# Designing a nanobody against a helical TetR family domain

A binder at this site faces a problem of mixed chemistry. The target's helices present leucines, isoleucines, valines and a tryptophan, with acidic, basic and amide side chains scattered among them. Covering the nonpolar groups releases ordered water, but covering a polar group is costly unless it receives a new partner.

The target is the C-terminal domain of a TetR family transcriptional regulator from Actinomycetes, and the binder is a nanobody of 126 residues. Numbering runs sequentially along each chain, without an antibody numbering scheme.

Target: MANLADFDSRPGQVRDALSRQHRDWLALIESELRHAVDAGEIAELDTGLVAFQIDAVLAAANTALRLGDEDAVDKVRRVVDGFLAPPR

Starting nanobody: EVQLLESGGGLVQAGDSLRLSCAASGRTVLVNVTGWFRQAPGKEREFVAAINLRSGSTYYADSVKGRFTISRDNAKNTVYLQMNSLKPEDTAIYYCAAAISPNDDPVSDPRVYLYWGQGTQVTVSS

Predicted starting complex, target first:
């Protein structure tokens, strides 16, 4: 969709908006992980690192799906489940 | 890690209503989209409806718009599919599925869903 470009045609403002959206997404993941750890729902983990890792594997899966790797979602699920292990 | 359990399927007559439930348990902390898919014998699995659990945005396949309504009860970790004016063509196994999606990527694509239920049979007789 070209509505963002029509609203603001300067590339820097589009890049800045996309950067804020991505930071907000990472912050959301990190916040959800912190709440789950504090509630005892998942084991202690480095929330910032794991948020980065989850975002990275989702991005990798999106690329792999576009290239026809139909196993990508299973790999993501296994990686995510590993990060979100229950407390021991 | 995430388990999804569908319920509410059954045998009904054309024109009847059914309400399906999808109860989520386990490590649901990052799940933000729940979708319903269905598969009739000899056909590919097709998208029915989806809901973003945080925004409440809903999405429907054209074949069910106006007849089906997806909704959520976040306190119960449950998503519902209200199916009205059922037709024999709605006969299928209905699956719920869950995704972690940054921007509601194509919710109609089953390949973006990480977790799937076992399915519940809906049969609509004429």
């Amino acid at each position: 969709m070209a509505n963002l470009a029509d609203f603001d045609s300067r590339p820097g403002q589009v890049r800045d908006a996309l950067s804020r959206q991505h930071r907000d997404w990472l912050a959301l993941i990190e916040s959800e992980l912190r709440h789950a750890v504090d509630a005892g729902e998942i084991a202690e983990l480095d929330t910032g690192l794991v948020a980065f890792q989850i975002d990275a594997v989702l991005a990798a899966a999106n690329t792999a799906l576009r290239l026809g790797d139909e196993d990508a979602v299973d790999k993501v699920r296994r990686v995510v489940d590993g990060f979100l292990a229950p407390p021991r | 890690e995430v388990q999804l359990l569908e319920s509410g399927g059954g045998l009904v007559q054309a024109g009847d209503s059914l309400r399906l439930s999808c109860a989520a348990s386990g490590r649901t902390v990052l799940v933000n989209v729940t979708g319903w898919f269905r598969q009739a014998p000899g056909k590919e699995r097709e998208f029915v409806a989806a809901i973003n659990l945080r925004s409440g945005s809903t999405y429907y396949a054209d074949s069910v718009k106006g007849r089906f309504t997806i909704s959520r009860d976040n306190a119960k970790n449950t998503v519902y599919l209200q199916m009205n004016s059922l037709k024999p063509e709605d006969t299928a196994i209905y699956y719920c599925a869950a995704a972690i999606s940054p921007n509601d990527d194509p919710v109609s694509d089953p390949r973006v869903y990480l977790y799937w239920g076992q399915g519940t049979q809906v049969t609509v007789s004429s």

Every structure and outcome here is computed, with each change judged from a predicted complex and nothing measured. Each mutant is built on the best design so far, the incumbent, and compared with it. Changes are always made in the binder.

## The base of CDR3

The first mutant changes Tyr115 to Glu, and predicted affinity decreases sharply. In the starting design, this CDR3 tyrosine lies against the target's Arg77 and hydrogen bonds to its Asp81. Glutamate might pair with the arginine, but it gives up the ring and brings negative charge toward the aspartate. The mutant has no reliable pose, so that explanation remains an inference.

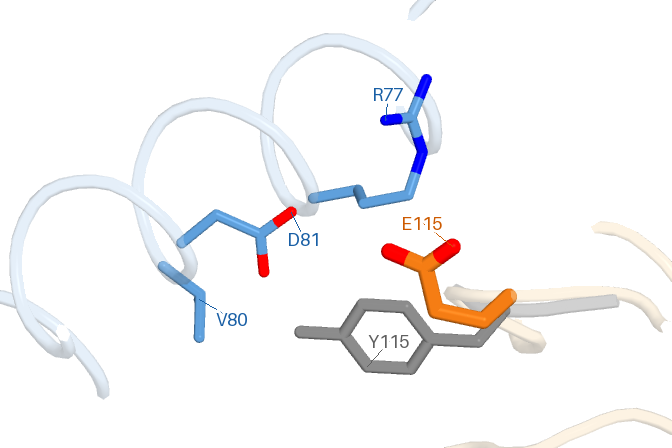
Tyr115 to Glu, laid onto the earlier pose by target Arg77, Val80 and Asp81, with the old side chain gray, the new one orange and target residues blue. Dashes in these pictures mark polar contacts in a single prediction; the text goes by what most predictions agree on, which may be fewer bonds.

With Tyr115 to Arg, the modelled interaction gets weaker. A positive charge could suit the target's Asp81, but it would also sit near Arg77, and again the binder cannot be placed with confidence. Neither charge replaces tyrosine, perhaps because a neutral ring with a hydroxyl can serve both neighbors at once.

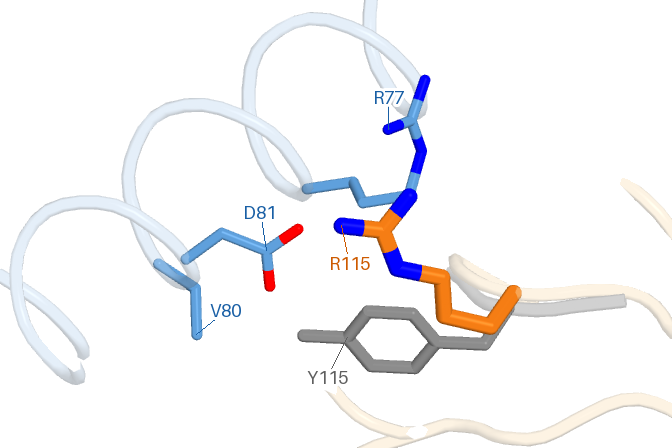
Tyr115 to Arg, overlaid on the earlier pose beside target Arg77, Val80 and Asp81.

One position earlier, Leu114 to Trp is predicted to boost binding. The leucine touches the target's Val76 and makes a backbone hydrogen bond to Arg77. Tryptophan spreads across the target's Leu58, Val73, Val76, Arg77 and Val80, so its broad indole probably fills a nonpolar hollow that leucine only partly occupies. This seems to outweigh losses elsewhere, including the contact of binder Ile100 with target Trp25. The Trp114 mutant becomes the incumbent.

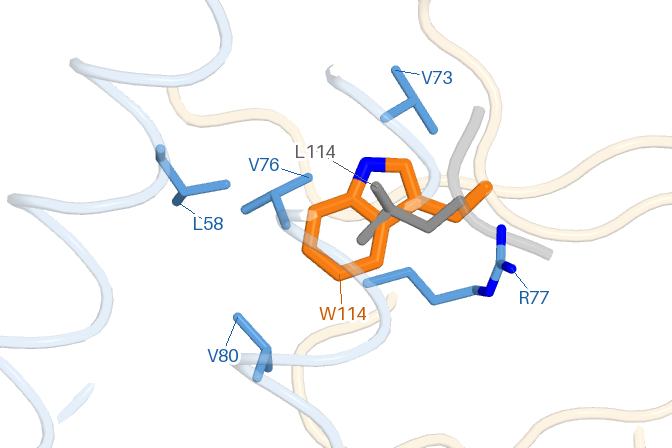
Leu114 to Trp among target Leu58, Val73, Val76, Arg77 and Val80.

## The nonpolar patches and their borders

In CDR1, Leu30 to Thr makes predicted affinity much lower. The incumbent's leucine rests on the target's Ile29 and Glu32, at a patch that also includes Leu33, Ile54 and Leu84. Threonine is shorter and more polar, and presumably covers this surface poorly, although the mutant gives no dependable pose in which to check.

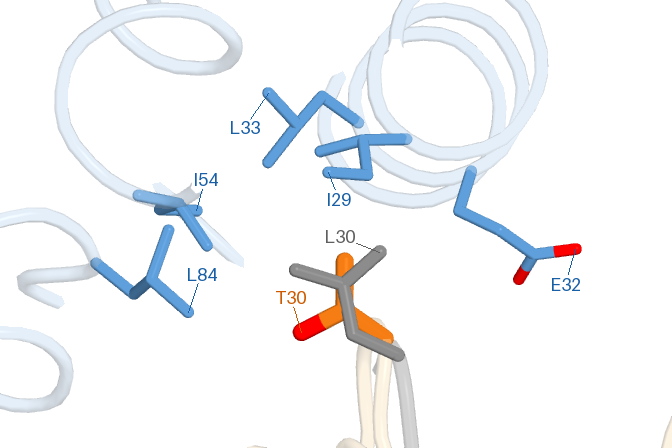
Leu30 to Thr near target Ile29, Glu32, Leu33, Ile54 and Leu84.

Combining Asn103 to Gly with Trp114 to Leu weakens the modelled interaction. Binder Asn103 only grazes the target's Gln21, and glycine makes no lasting contact. The restored leucine returns to the target's Val76 and its backbone bond with Arg77, leaving Leu58, Val73 and Val80 behind. The earlier single change at 114 makes this reversal the likely cause, while the glycine's own effect is unknown.

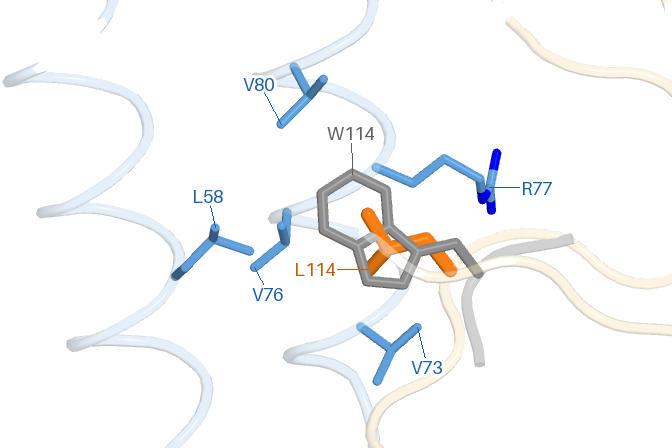
Trp114 to Leu, with target Leu58, Val73, Val76, Arg77 and Val80.

Tyr115 to Glu, now made alongside Trp114, is predicted to diminish binding greatly. The tyrosine's contacts with target Arg77 and Asp81 are given up, and no trustworthy pose emerges. Better packing next door apparently cannot compensate.

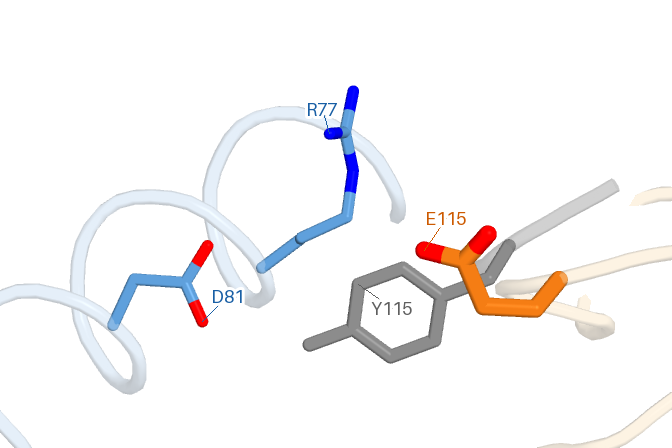
Tyr115 to Glu beside target Arg77 and Asp81.

## The Trp25 side and the rim

When the change is Pro102 to Lys, predicted affinity increases. This CDR3 proline sits against the target's Leu58, whereas lysine lies along Trp25 and forms a salt bridge with Asp55. Lysine has two useful parts: a hydrocarbon stem that can rest on an aromatic ring, and a charged tip that can reach a carboxylate. The target appears to offer both partners at suitable distances. Lys102 joins Trp114 in the incumbent.

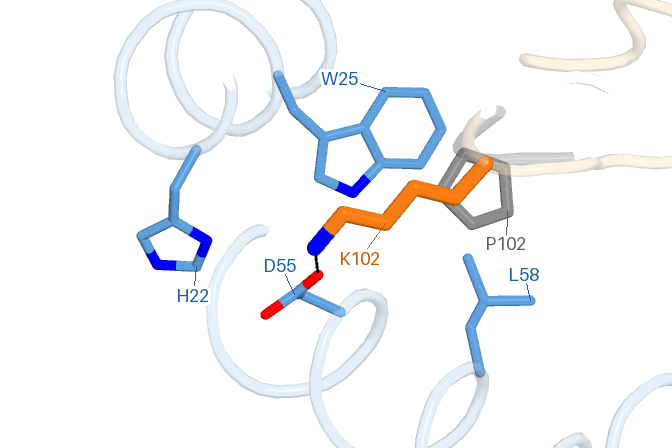
Pro102 to Lys, with target His22, Trp25, Asp55 and Leu58.

For Arg27 to Leu in CDR1, predicted affinity is lower. The arginine hydrogen bonds to the backbone of target Leu84 and leans on Pro86. Leucine touches Leu84 but has no side-chain donor, and binder Val29 also loses its contact with that residue. Where the helix gives way to a loop, an available backbone carbonyl may be better served by a long polar side chain.

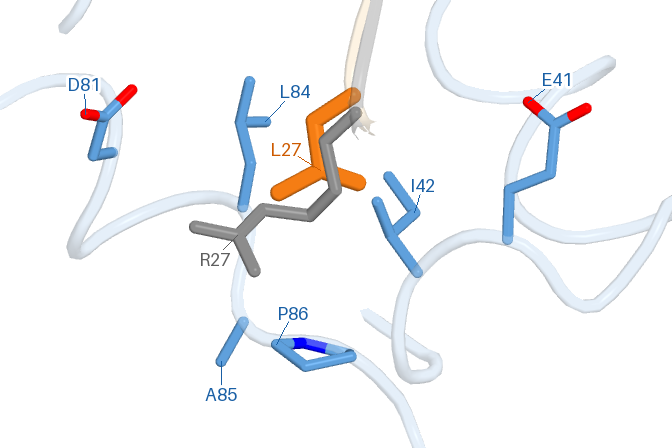
Arg27 to Leu near target Glu41, Ile42, Asp81, Leu84 and Pro86.

The next mutant pairs Leu30 to Phe with Arg54 to Asn, and the modelled interaction gets much weaker. Phenylalanine keeps the leucine's contacts with target Ile29 and Glu32 and adds Leu33, Ile54 and Leu84. In CDR2, however, the binder's Arg54 had packed against target Leu28 and Glu32 and formed a salt bridge with the latter, while asparagine merely brushes Leu28. The lost ion pair and crowding by the ring are both plausible causes, and this mutant cannot separate them.

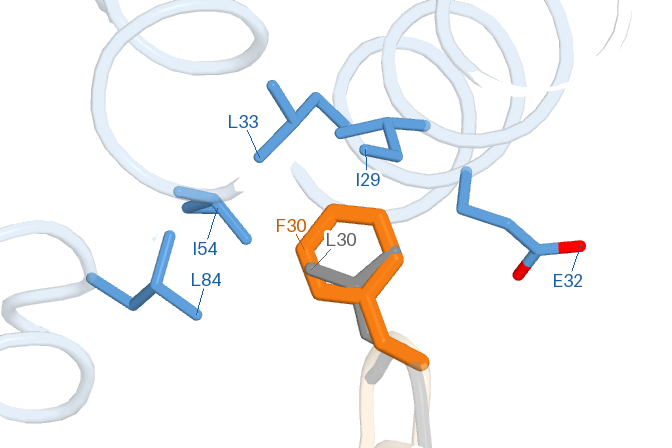
Leu30 to Phe among target Ile29, Glu32, Leu33, Ile54 and Leu84.

Asp105 to Phe leaves predicted affinity essentially unchanged. Neither side chain at this CDR3 position holds a contact with the target, so the ring has no target surface to bury. The hydrogen bond from binder Asn103 to target Gln21 disappears without evident cost. The incumbent keeps Asp105.

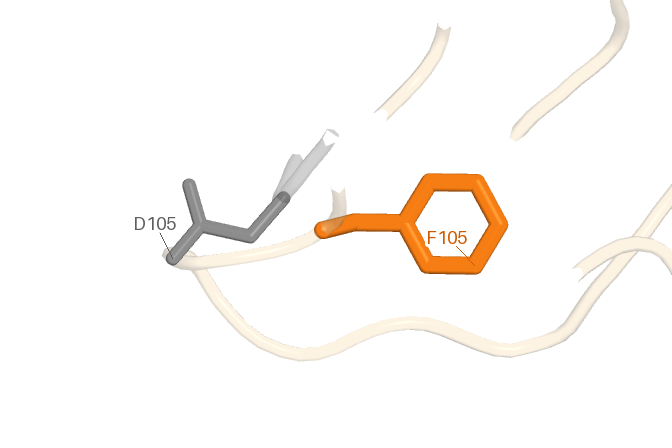
Asp105 to Phe, with no target residue near enough to be drawn.

## CDR3 across the central helices

With Trp114 to Tyr, predicted affinity decreases steeply. Tyrosine still meets the target's Leu58, Val73 and Val76 and retains a backbone hydrogen bond to Arg77, but it no longer packs against Arg77 or Val80. Binder Leu30 also shifts from target Ile29 and Glu32 toward Leu84. Being aromatic is evidently not enough here. As with leucine, the smaller side chain probably leaves part of the hollow unfilled, and the hydroxyl may be an added burden in nonpolar surroundings.

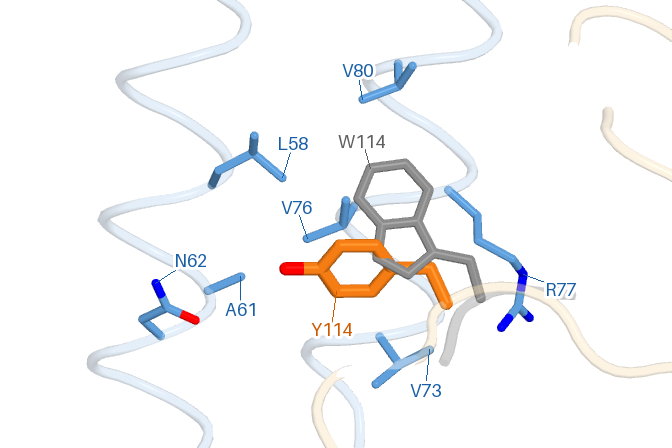
Trp114 to Tyr, with target Leu58, Asn62, Val73, Val76, Arg77 and Val80.

Together, Ser101 to Ile and Pro106 to Glu make the modelled interaction stronger. Position 101 only skims the target's Trp25, whether it holds serine or isoleucine. Glu106 gains a hydrogen bond to target Asn62 where proline had no stable contact, and binder Ile100 settles back onto Trp25. The new bond is an attractive explanation, but both changes could also reshape the loop, so the credit belongs to the pair. Both are carried into the incumbent.

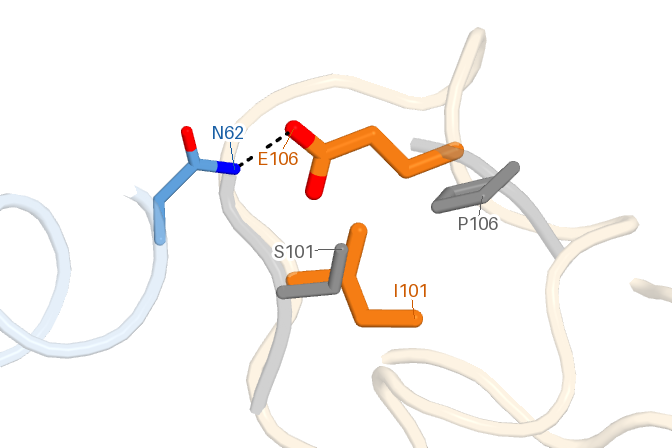
Ser101 to Ile and Pro106 to Glu, with target Asn62.

Val112 to Trp is predicted to diminish binding. The valine has only glancing contact with the target's Leu65 and Val73, while tryptophan packs against both and against Asn62. The contacts do not explain the loss. A bulky ring might strain the loop or crowd that asparagine, but the safer lesson is that touching more surface need not improve a design.

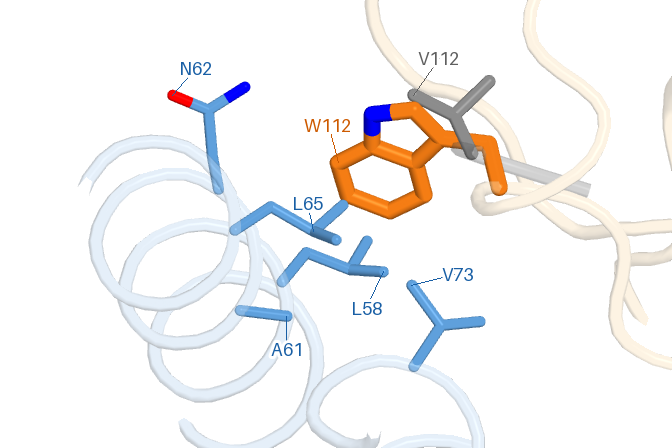
Val112 to Trp near target Leu58, Ala61, Asn62, Leu65 and Val73.

## The CDR1 patch

Predicted affinity is far lower when Leu30 to Phe accompanies Tyr113 to Trp. The incumbent's leucine covers target Ile29, Glu32, Leu33 and Leu84. Phenylalanine extends this to Ile54 and Val80, while binder Val29 loses Leu84. At 113, either ring scarcely reaches the target's Val73. Both mutants containing Phe30 fare badly, which suggests that it is too bulky, but neither tests it alone.

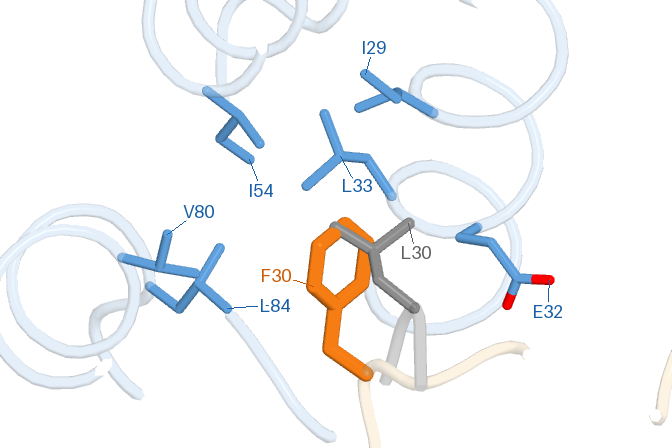
Leu30 to Phe, with target Ile29, Glu32, Leu33, Ile54, Val80 and Leu84.

Changing Leu30 to Asn also decreases predicted affinity. Asparagine is close to leucine in size, yet it abandons the packing on target Ile29, Glu32, Leu33 and Leu84 and hydrogen bonds to Asp81 instead. Binder Arg27 and Val29 rearrange their contacts around it. As with threonine, a polar side chain seems a poor substitute for a nonpolar one on this patch, even when it finds a partner.

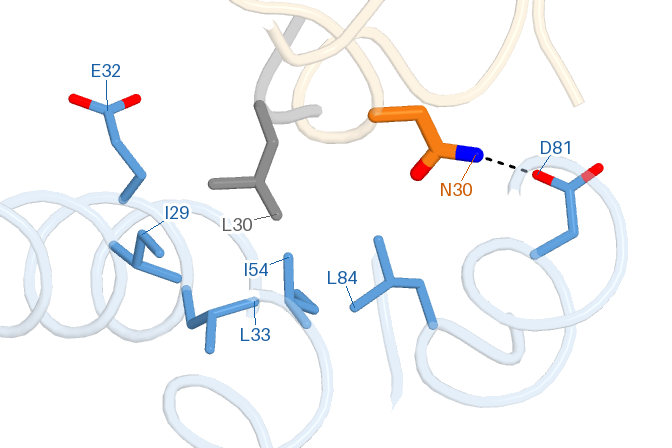
Leu30 to Asn, with target Ile29, Leu33, Ile54, Asp81 and Leu84.

## The polar contacts of CDR3

After Arg111 to Met, the modelled interaction is about as strong as before. The arginine lies at the fringe of the target's Leu65 and Val73, and methionine makes firmer contact with Leu65. Neither the charge nor the extra packing appears to matter much at this edge, and the incumbent retains Arg111.

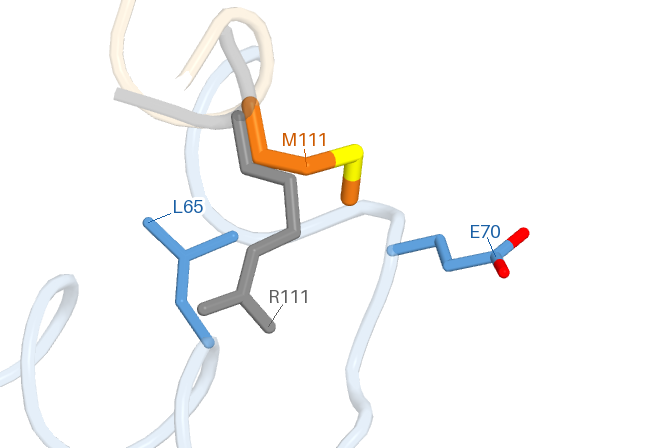
Arg111 to Met beside target Leu65 and Glu70.

Tyr115 to Trp gives a lower predicted affinity. Tryptophan preserves the packing against target Arg77 but loses the hydrogen bond to Asp81. Binder Arg27 picks up a salt bridge with that aspartate, while Ile100 loses target Trp25. Taken with the charged replacements, this suggests that position 115 needs both the ring and a donor placed where tyrosine's hydroxyl sits.

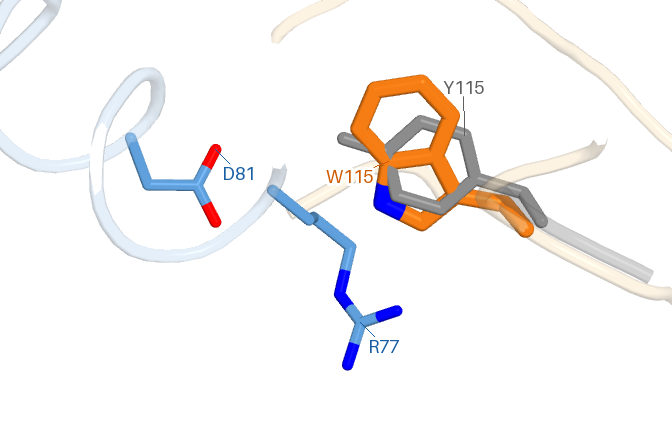
Tyr115 to Trp next to target Arg77 and Asp81.

The modelled interaction gets weaker with Lys102 to Asn. Asparagine still touches the target's Trp25, but the salt bridge to Asp55 is gone. It hydrogen bonds to target Asn62 instead, and binder Glu106 loses its own bond to that residue. Since both proline and asparagine trail lysine, the positive charge reaching Asp55 is probably what distinguishes it.

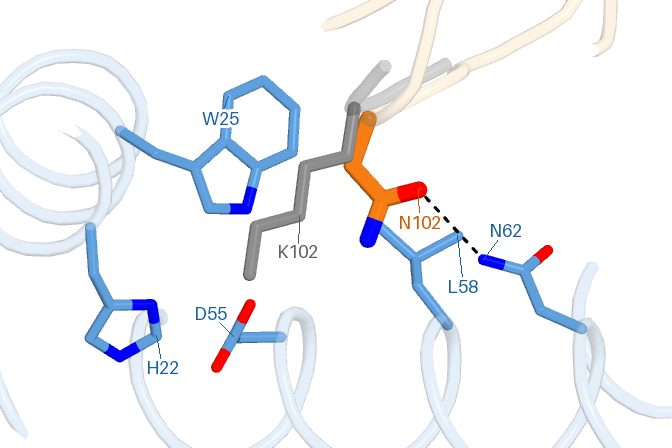
Lys102 to Asn, with target His22, Trp25, Asp55, Leu58 and Asn62.

Making Glu106 to Asn and Tyr115 to Met together is predicted to diminish binding severely. Asn106 keeps only a faint contact with target Asn62 in place of the hydrogen bond, and Met115 holds neither Arg77 nor Asp81. Binder Ile100 also comes off target Trp25, and Trp114 off Leu58. The loss fits the other results at 115, though it cannot be divided between the two changes.

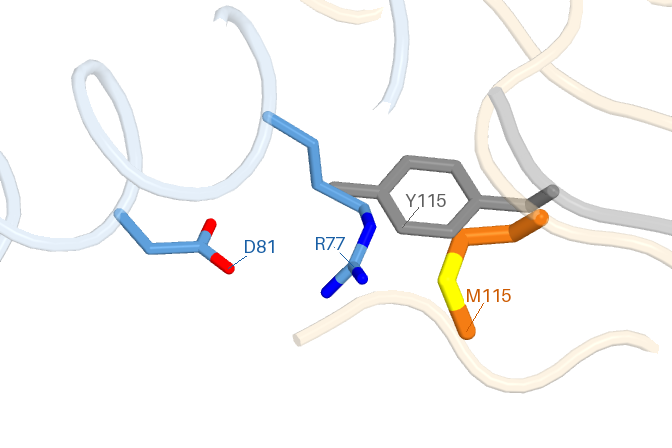
Tyr115 to Met by target Arg77 and Asp81.

## The whole interface

The best design carries Ser101 to Ile, Pro102 to Lys, Pro106 to Glu and Leu114 to Trp, all in CDR3. Its predicted affinity is much higher than that of the starting nanobody, and its interface is modelled with confidence.

Final nanobody: EVQLLESGGGLVQAGDSLRLSCAASGRTVLVNVTGWFRQAPGKEREFVAAINLRSGSTYYADSVKGRFTISRDNAKNTVYLQMNSLKPEDTAIYYCAAAIIKNDDEVSDPRVYWYWGQGTQVTVSS

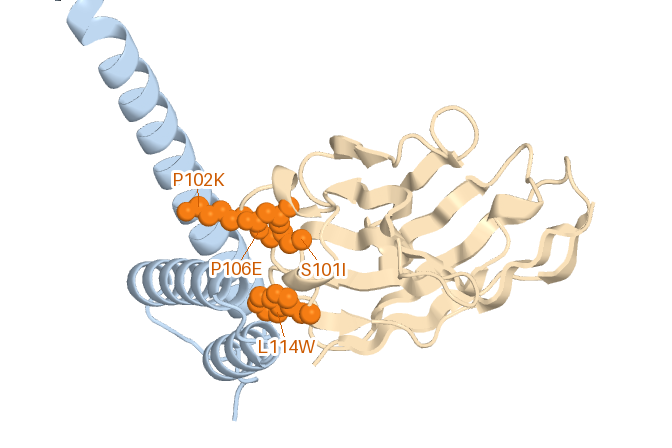
The final complex, with the target pale blue, the binder pale orange and the side chains that differ from the start as orange spheres.

The predictions favor two nonpolar anchors of different sizes. Binder position 114 does best with tryptophan, spanning the target's Leu58, Val73, Val76, Arg77 and Val80. Position 30 does best with leucine, against target Ile29, Glu32, Leu33 and Leu84.

Around these anchors, the predictions favor side chains that combine packing with a polar bond: Tyr115 at target Arg77 and Asp81, Lys102 at target Trp25 and Asp55, and Arg27 at the backbone of target Leu84. The binder's Arg54, paired with target Glu32, and Glu106, bonded to target Asn62 and introduced with Ile101, also look worth keeping, though neither is tested alone.

They disfavor polar residues at binder position 30, and possibly phenylalanine there, along with smaller side chains at 114, tryptophan at 112 and every replacement tried for Tyr115. Added hydrophobicity at 105 or 111 brings no predicted gain. In these models, the target rewards side chains that fit its nonpolar patches closely and give the neighboring charges a partner.